User: The target is a DUF4377 domain-containing protein from Bacteroidota: MKSINKRFYFAFVCALLFVVTSCESEDTDILFSDLEVFVSGTLSGNPRSDLKVAIYETEEDAINEVNALTFPQFTDSAGYAFFQDLEPGFRYWVRVDTTLIHNINETEQLDEGFNEISMTIL

The starting binder is an antibody Fv: VH: QVHLEESGGGLVKPGGSLRLSCVASGFKFLMYEMSWIRQAPGKGLEWLSYIFSRVKYTSNADSMKGRFTISRDNARSSLYLQVHSLRVEDTAVYYCARYPKRYRRHGLQLDHWGQGTLVTVSS VL: QSALTQPPSASGTPGQRVTISCSGSSSNIGFFFVHWYQQLPGTAPKLLIYSNNRRQSGVPDRFSGSRSGTSASLAISGLRSEDEADYYCAAPTGRRFQYVFGTGTKVTVL

What does the site look like?

Reply: It combines acidic and hydrophobic patches. I number each chain sequentially and mark antibody residues HC (heavy) or LC (light); unmarked residues are the target's. HC R54 forms a salt bridge with D85, while HC R104 and HC R105 pair with E57. LC F31, LC F32 and LC F33 lie along the loop from E65 to P72, and both chains surround F71. Every structure here, and every gain, loss or lack of change, is computed rather than measured.

User: Is binding enhanced by the LC G94->D variant?

Reply: No, predicted binding is greatly diminished. LC G94 in CDR-L3 grazes F71 and P72, and the variant has no reliable pose. There may be little room for a side chain there. The starting antibody remains the working design.

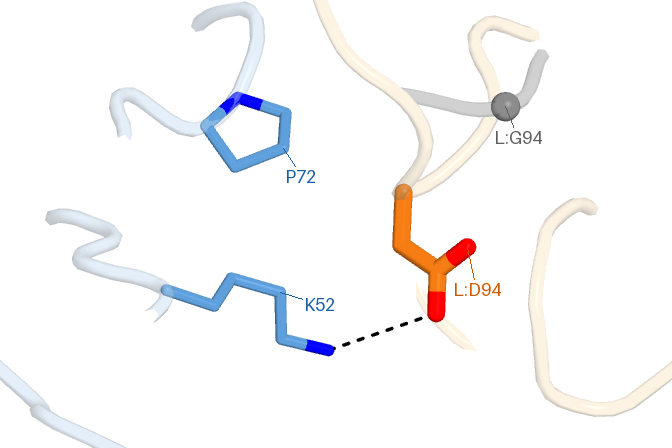
LC G94->D near K52 and P72, with the old residue gray, the new one orange and target residues blue. In every panel, a dashed line is a polar contact in that particular model; the text counts only contacts that most of the models share.

User: Would LC F31->Y, LC T93->R and LC F97->Y together be expected to bind less well than the working design?

Reply: Yes, much weaker binding is predicted. LC F31 rests against K52, E65, A68 and P72, while LC F97 contacts F71 and LC T93 brushes it. These positions all become more polar, but without a dependable pose the cause is unclear.

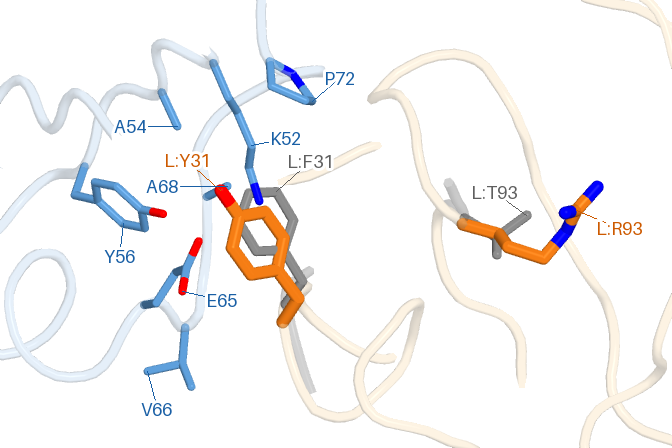
LC F31->Y and LC T93->R overlaid on the earlier pose, near K52, E65, A68 and P72.

User: Hypothetically, would HC R105->K, LC F31->L and LC P92->V make binding worse or better?

Reply: Much worse, by prediction. The original residues supply a salt bridge to E57, a ring beside P72 and packing on F71, respectively. The variant cannot be placed with confidence, and no single replacement can be blamed.

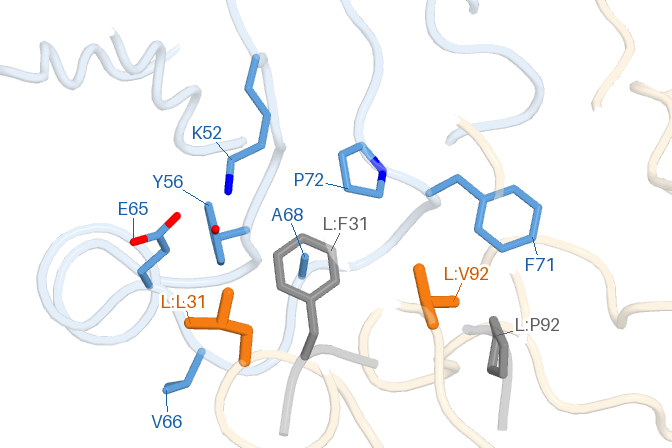
LC F31->L and LC P92->V near K52, E65, F71 and P72.

User: Do HC R102->P, HC L108->P and LC F33->A improve complementarity at the interface?

Reply: No, modelled binding worsens sharply. HC R102 skims T70, Q84 and their neighbours, HC L108 meets F71, and LC F33 meets N67. No trustworthy pose emerges. The prolines could distort CDR-H3 and alanine could sacrifice packing, but their effects are not separated.

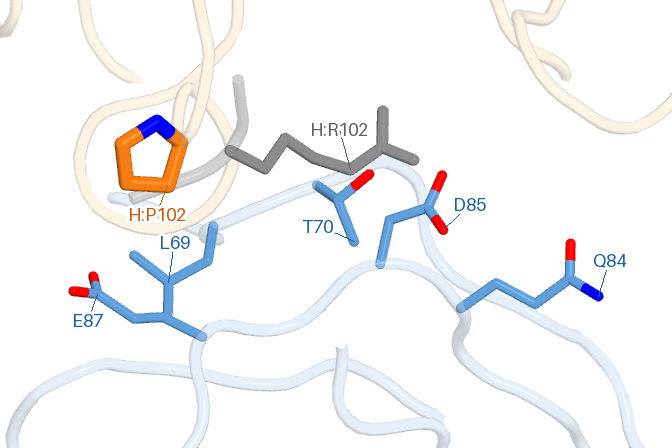
HC R102->P overlaid on the earlier pose, near L69, T70, Q84, D85 and E87.

User: LC F97->M: good idea or bad idea for binding?

Reply: Neither, really. Predicted binding holds steady. Methionine lies against F71 as phenylalanine does, suggesting that an aromatic ring is optional here. HC Y50 gains contact with F71 and HC L108 with T70, while LC F32 loses F71. The replacement is not kept.

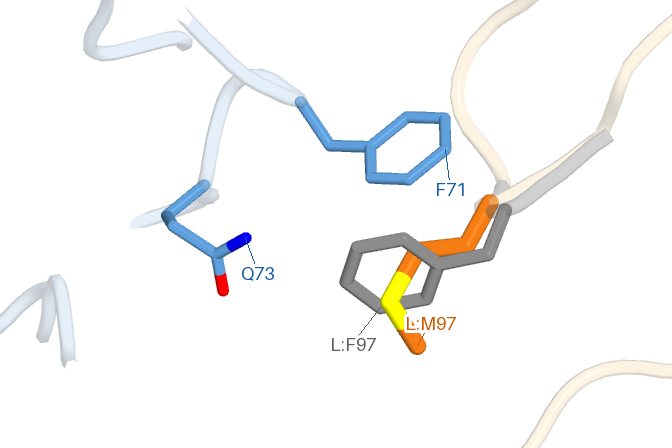
LC F97->M beside F71 and Q73.

User: Is LC F31->Y alone predicted to strengthen or weaken binding?

Reply: It is predicted to weaken it. Besides packing its ring, LC F31 in CDR-L1 makes backbone-to-backbone hydrogen bonds with N67 and A68. Tyrosine adds only a hydroxyl, yet the pose becomes uncertain, so the niche may fit phenylalanine closely.

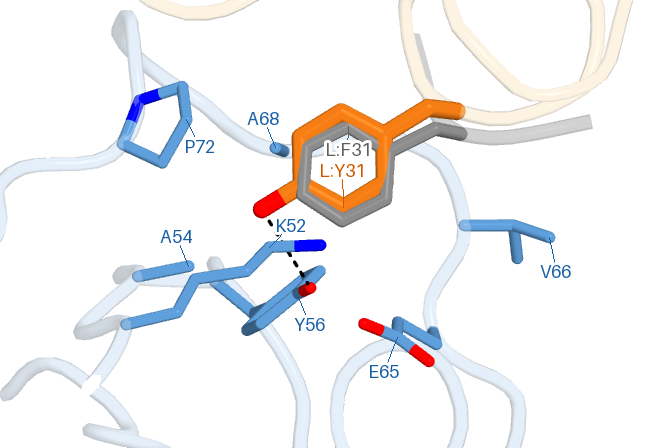
LC F31->Y among K52, Y56, E65, A68 and P72.

User: Is binding enhanced by HC K101->R?

Reply: Yes, predicted binding is enhanced. This CDR-H3 lysine has no lasting target contact, whereas arginine forms a salt bridge with E87 and hydrogen-bonds to the L31 backbone. HC R102 also gains a hydrogen bond to T70. The charge is unchanged, so arginine's reach and extra hydrogen-bond donors probably matter. This becomes the working design.

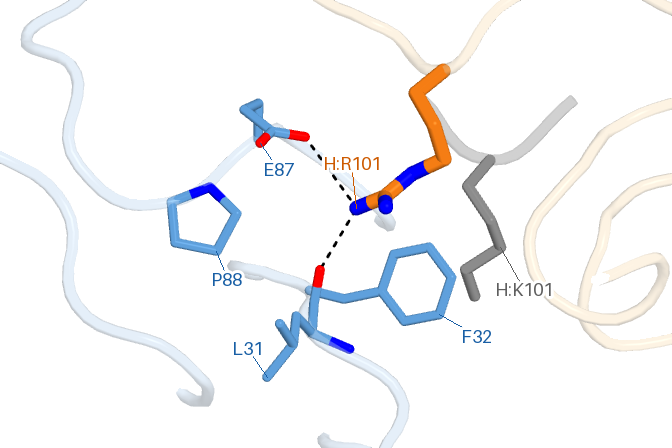
HC K101->R near L31, F32, E87 and P88.

User: Would the LC F32->I variant be expected to bind less well than that design?

Reply: Yes, far weaker binding is expected. LC F32 nestles against A68, F71 and P72, and isoleucine yields no convincing pose. A branched hydrophobic side chain apparently cannot stand in for the flat ring.

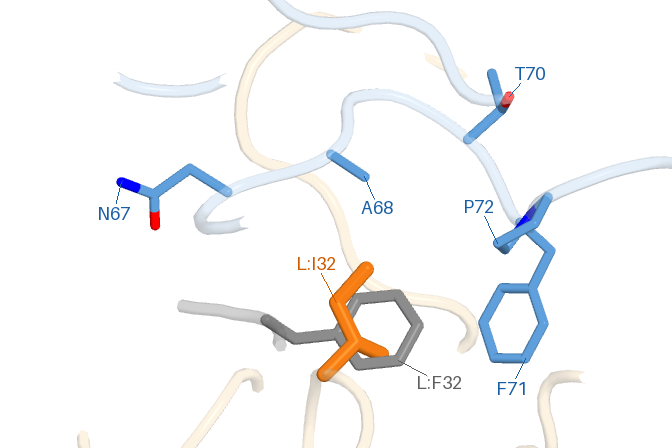
LC F32->I beside A68, F71 and P72.

User: Hypothetically, would LC F32->Y make binding worse or better?

Reply: Far worse, as modelled. Tyrosine keeps A68 and F71 but loses P72, and the antibody shifts. Hydrogen bonds disappear between HC R101 and the L31 backbone, HC R102 and T70, and HC R104 and the E57 backbone. Taken with isoleucine, this suggests that phenylalanine's exact shape matters.

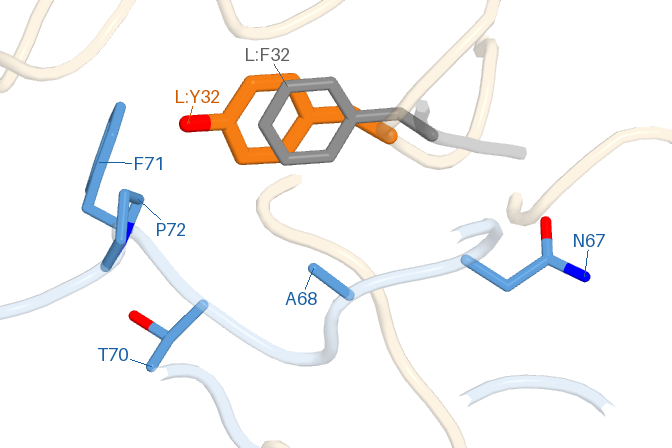
LC F32->Y beside A68, F71 and P72.

User: Do HC M31->H, HC R102->P and LC F97->P improve complementarity?

Reply: Yes, computed binding improves. In a shifted pose, HC H31 packs against the target's F32, which methionine only brushes. HC P102 trades arginine's hydrogen bonds to T70 and the Q84 backbone for packing against F32 and E87, and LC P97 retains the F71 contact. None earns individual credit, though HC R102->P is evidently tolerated in this combination. All three enter the working design.

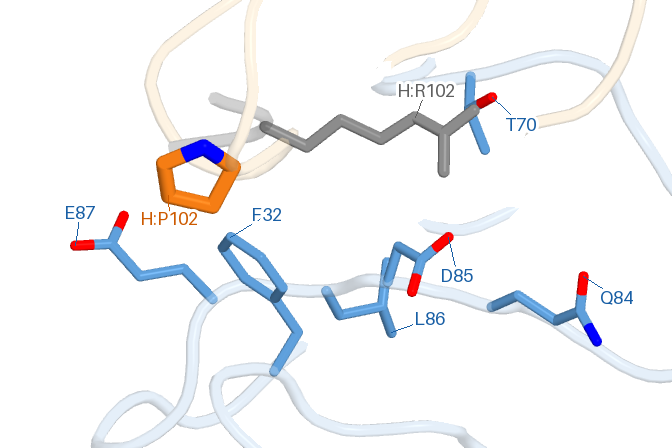
HC R102->P near the target's F32, T70, Q84 and E87.

User: HC R104->I: good idea or bad idea for binding?

Reply: Bad idea; predicted binding drops. Arginine lies against E57, E87 and F90 and forms a salt bridge with E57, while isoleucine scarcely reaches E87. The bridge from LC R95 to D50 also goes. This acidic patch seems to prefer a long, positive side chain.

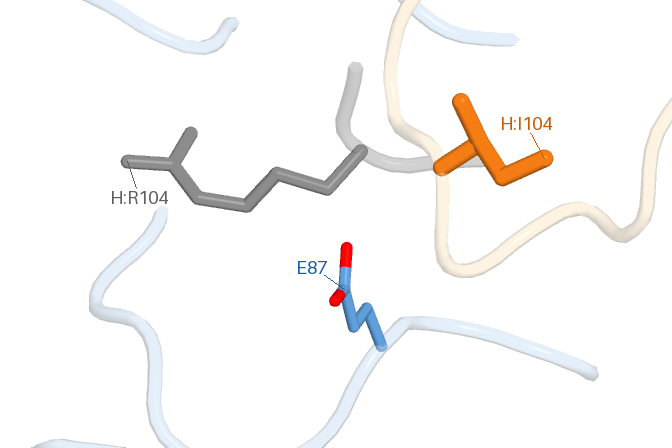
HC R104->I beside E87, with the earlier binder overlaid on the new pose.

User: Are LC G30->R, LC N52->Y and LC G94->Y together predicted to strengthen or weaken binding?

Reply: They are predicted to weaken it greatly. LC G30 lightly touches E65 and V66, LC N52 hydrogen-bonds to N67, and LC G94 grazes P72. All three grow bulkier, so crowding is plausible, but there is no reliable pose to show where.

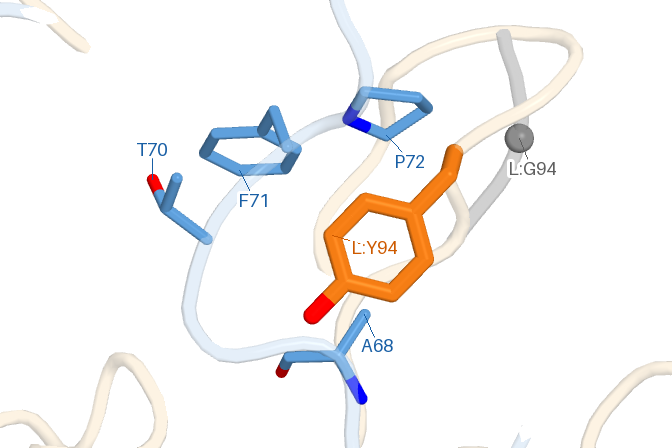
LC G94->Y overlaid on the earlier pose, near A68, T70, F71 and P72.

User: Is binding enhanced by LC F33->L?

Reply: No, predicted binding is diminished. Both side chains sit against N67, so the contacts do not explain the loss.

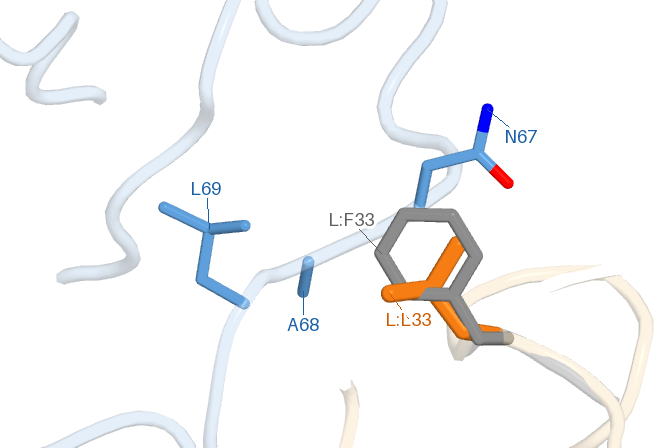
LC F33->L beside N67, A68 and L69.

User: Is weaker binding expected from HC S53->G, HC R104->V and LC F31->W?

Reply: Yes, much weaker binding is predicted. Glycine gives up serine's hydrogen bond to D85, and valine keeps F90 but loses E57 and E87. Tryptophan retains the backbone bonds and adds packing and a hydrogen bond with Y56, though it stops packing against A68. Elsewhere, LC F32 loses F71 and LC R95 loses D50. The combined losses likely outweigh the new contacts.

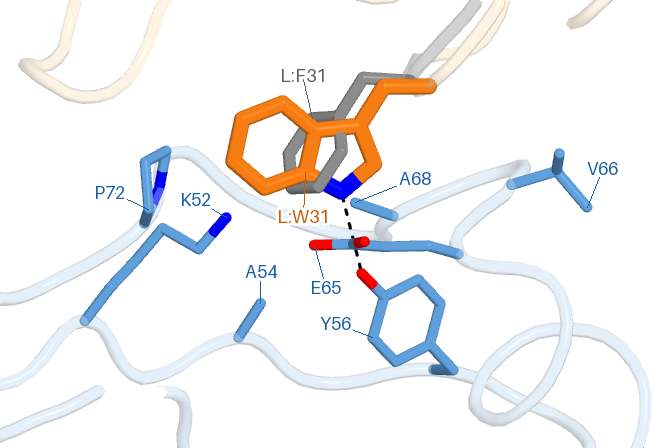
LC F31->W among K52, Y56, E65, A68 and P72.

User: Hypothetically, would HC F52->Q make binding worse or better?

Reply: Better, by prediction. This CDR-H2 phenylalanine has no consistent target contact, and glutamine only brushes Q73 and Q84, so the benefit is probably indirect. HC H31 now packs against and hydrogen-bonds to D85, HC V55 meets Q84, and the negative HC E33 no longer sits close to the negative D85. The replacement joins the working design.

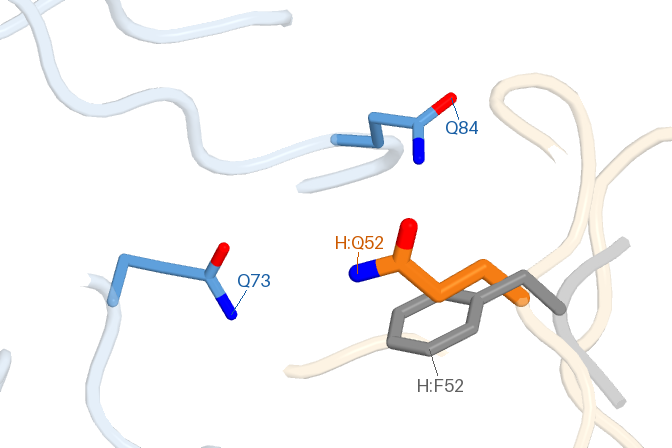
HC F52->Q near Q73 and Q84.

User: Does HC S53->H improve complementarity?

Reply: No, modelled binding worsens. Histidine keeps serine's hydrogen bond to D85 and adds packing there, but the pose moves. HC H31 loses the target's F32 and D85, and HC E33 again approaches D85. The larger side chain seems to gain contact at its neighbours' expense, so serine stays.

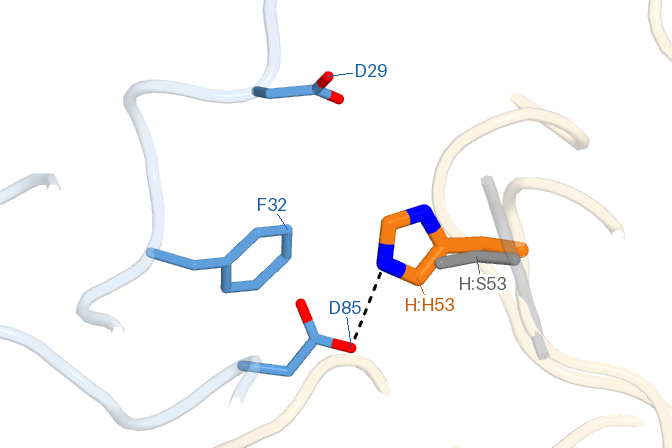
HC S53->H near the target's D29, F32 and D85, with the earlier binder overlaid on the new pose.

User: Which design is best overall?

Reply: The one carrying HC M31->H, HC F52->Q, HC K101->R, HC R102->P and LC F97->P. It is predicted to bind far better than the start, with a confidently modelled interface.

Its sequence is: VH: QVHLEESGGGLVKPGGSLRLSCVASGFKFLHYEMSWIRQAPGKGLEWLSYIQSRVKYTSNADSMKGRFTISRDNARSSLYLQVHSLRVEDTAVYYCARYPRPYRRHGLQLDHWGQGTLVTVSS VL: QSALTQPPSASGTPGQRVTISCSGSSSNIGFFFVHWYQQLPGTAPKLLIYSNNRRQSGVPDRFSGSRSGTSASLAISGLRSEDEADYYCAAPTGRRPQYVFGTGTKVTVL

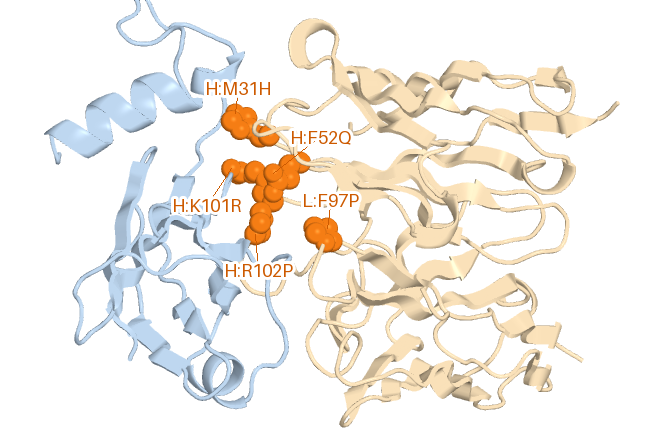
The whole final complex, with the target pale blue, the binder pale orange and side chains that differ from the start as orange spheres.

User: What does this target want from a binder?

Reply: Along the loop from E65 to P72, the predictions favor keeping LC F31, LC F32 and LC F33, where even conservative replacements fare worse. F71 is enclosed by HC Y50, HC L108, LC F32, LC P92 and LC position 97, which appears to accept several nonpolar shapes.

At the acidic patches they favor arginines, with HC R101 reaching E87 and HC R104 reaching E57. HC R54 pairs with D34 and D85, and LC R95 with D50, although no variant tests those two. Around Q84 and D85 they favor polar residues: a small HC S53, HC Q52 and, as part of a joint change, HC H31.

The predictions argue against adding hydroxyls to LC F31 or LC F32, putting charge or probably bulk at LC G94, swapping HC R104 for a short hydrophobic residue, and shifts that bring HC E33 near D85.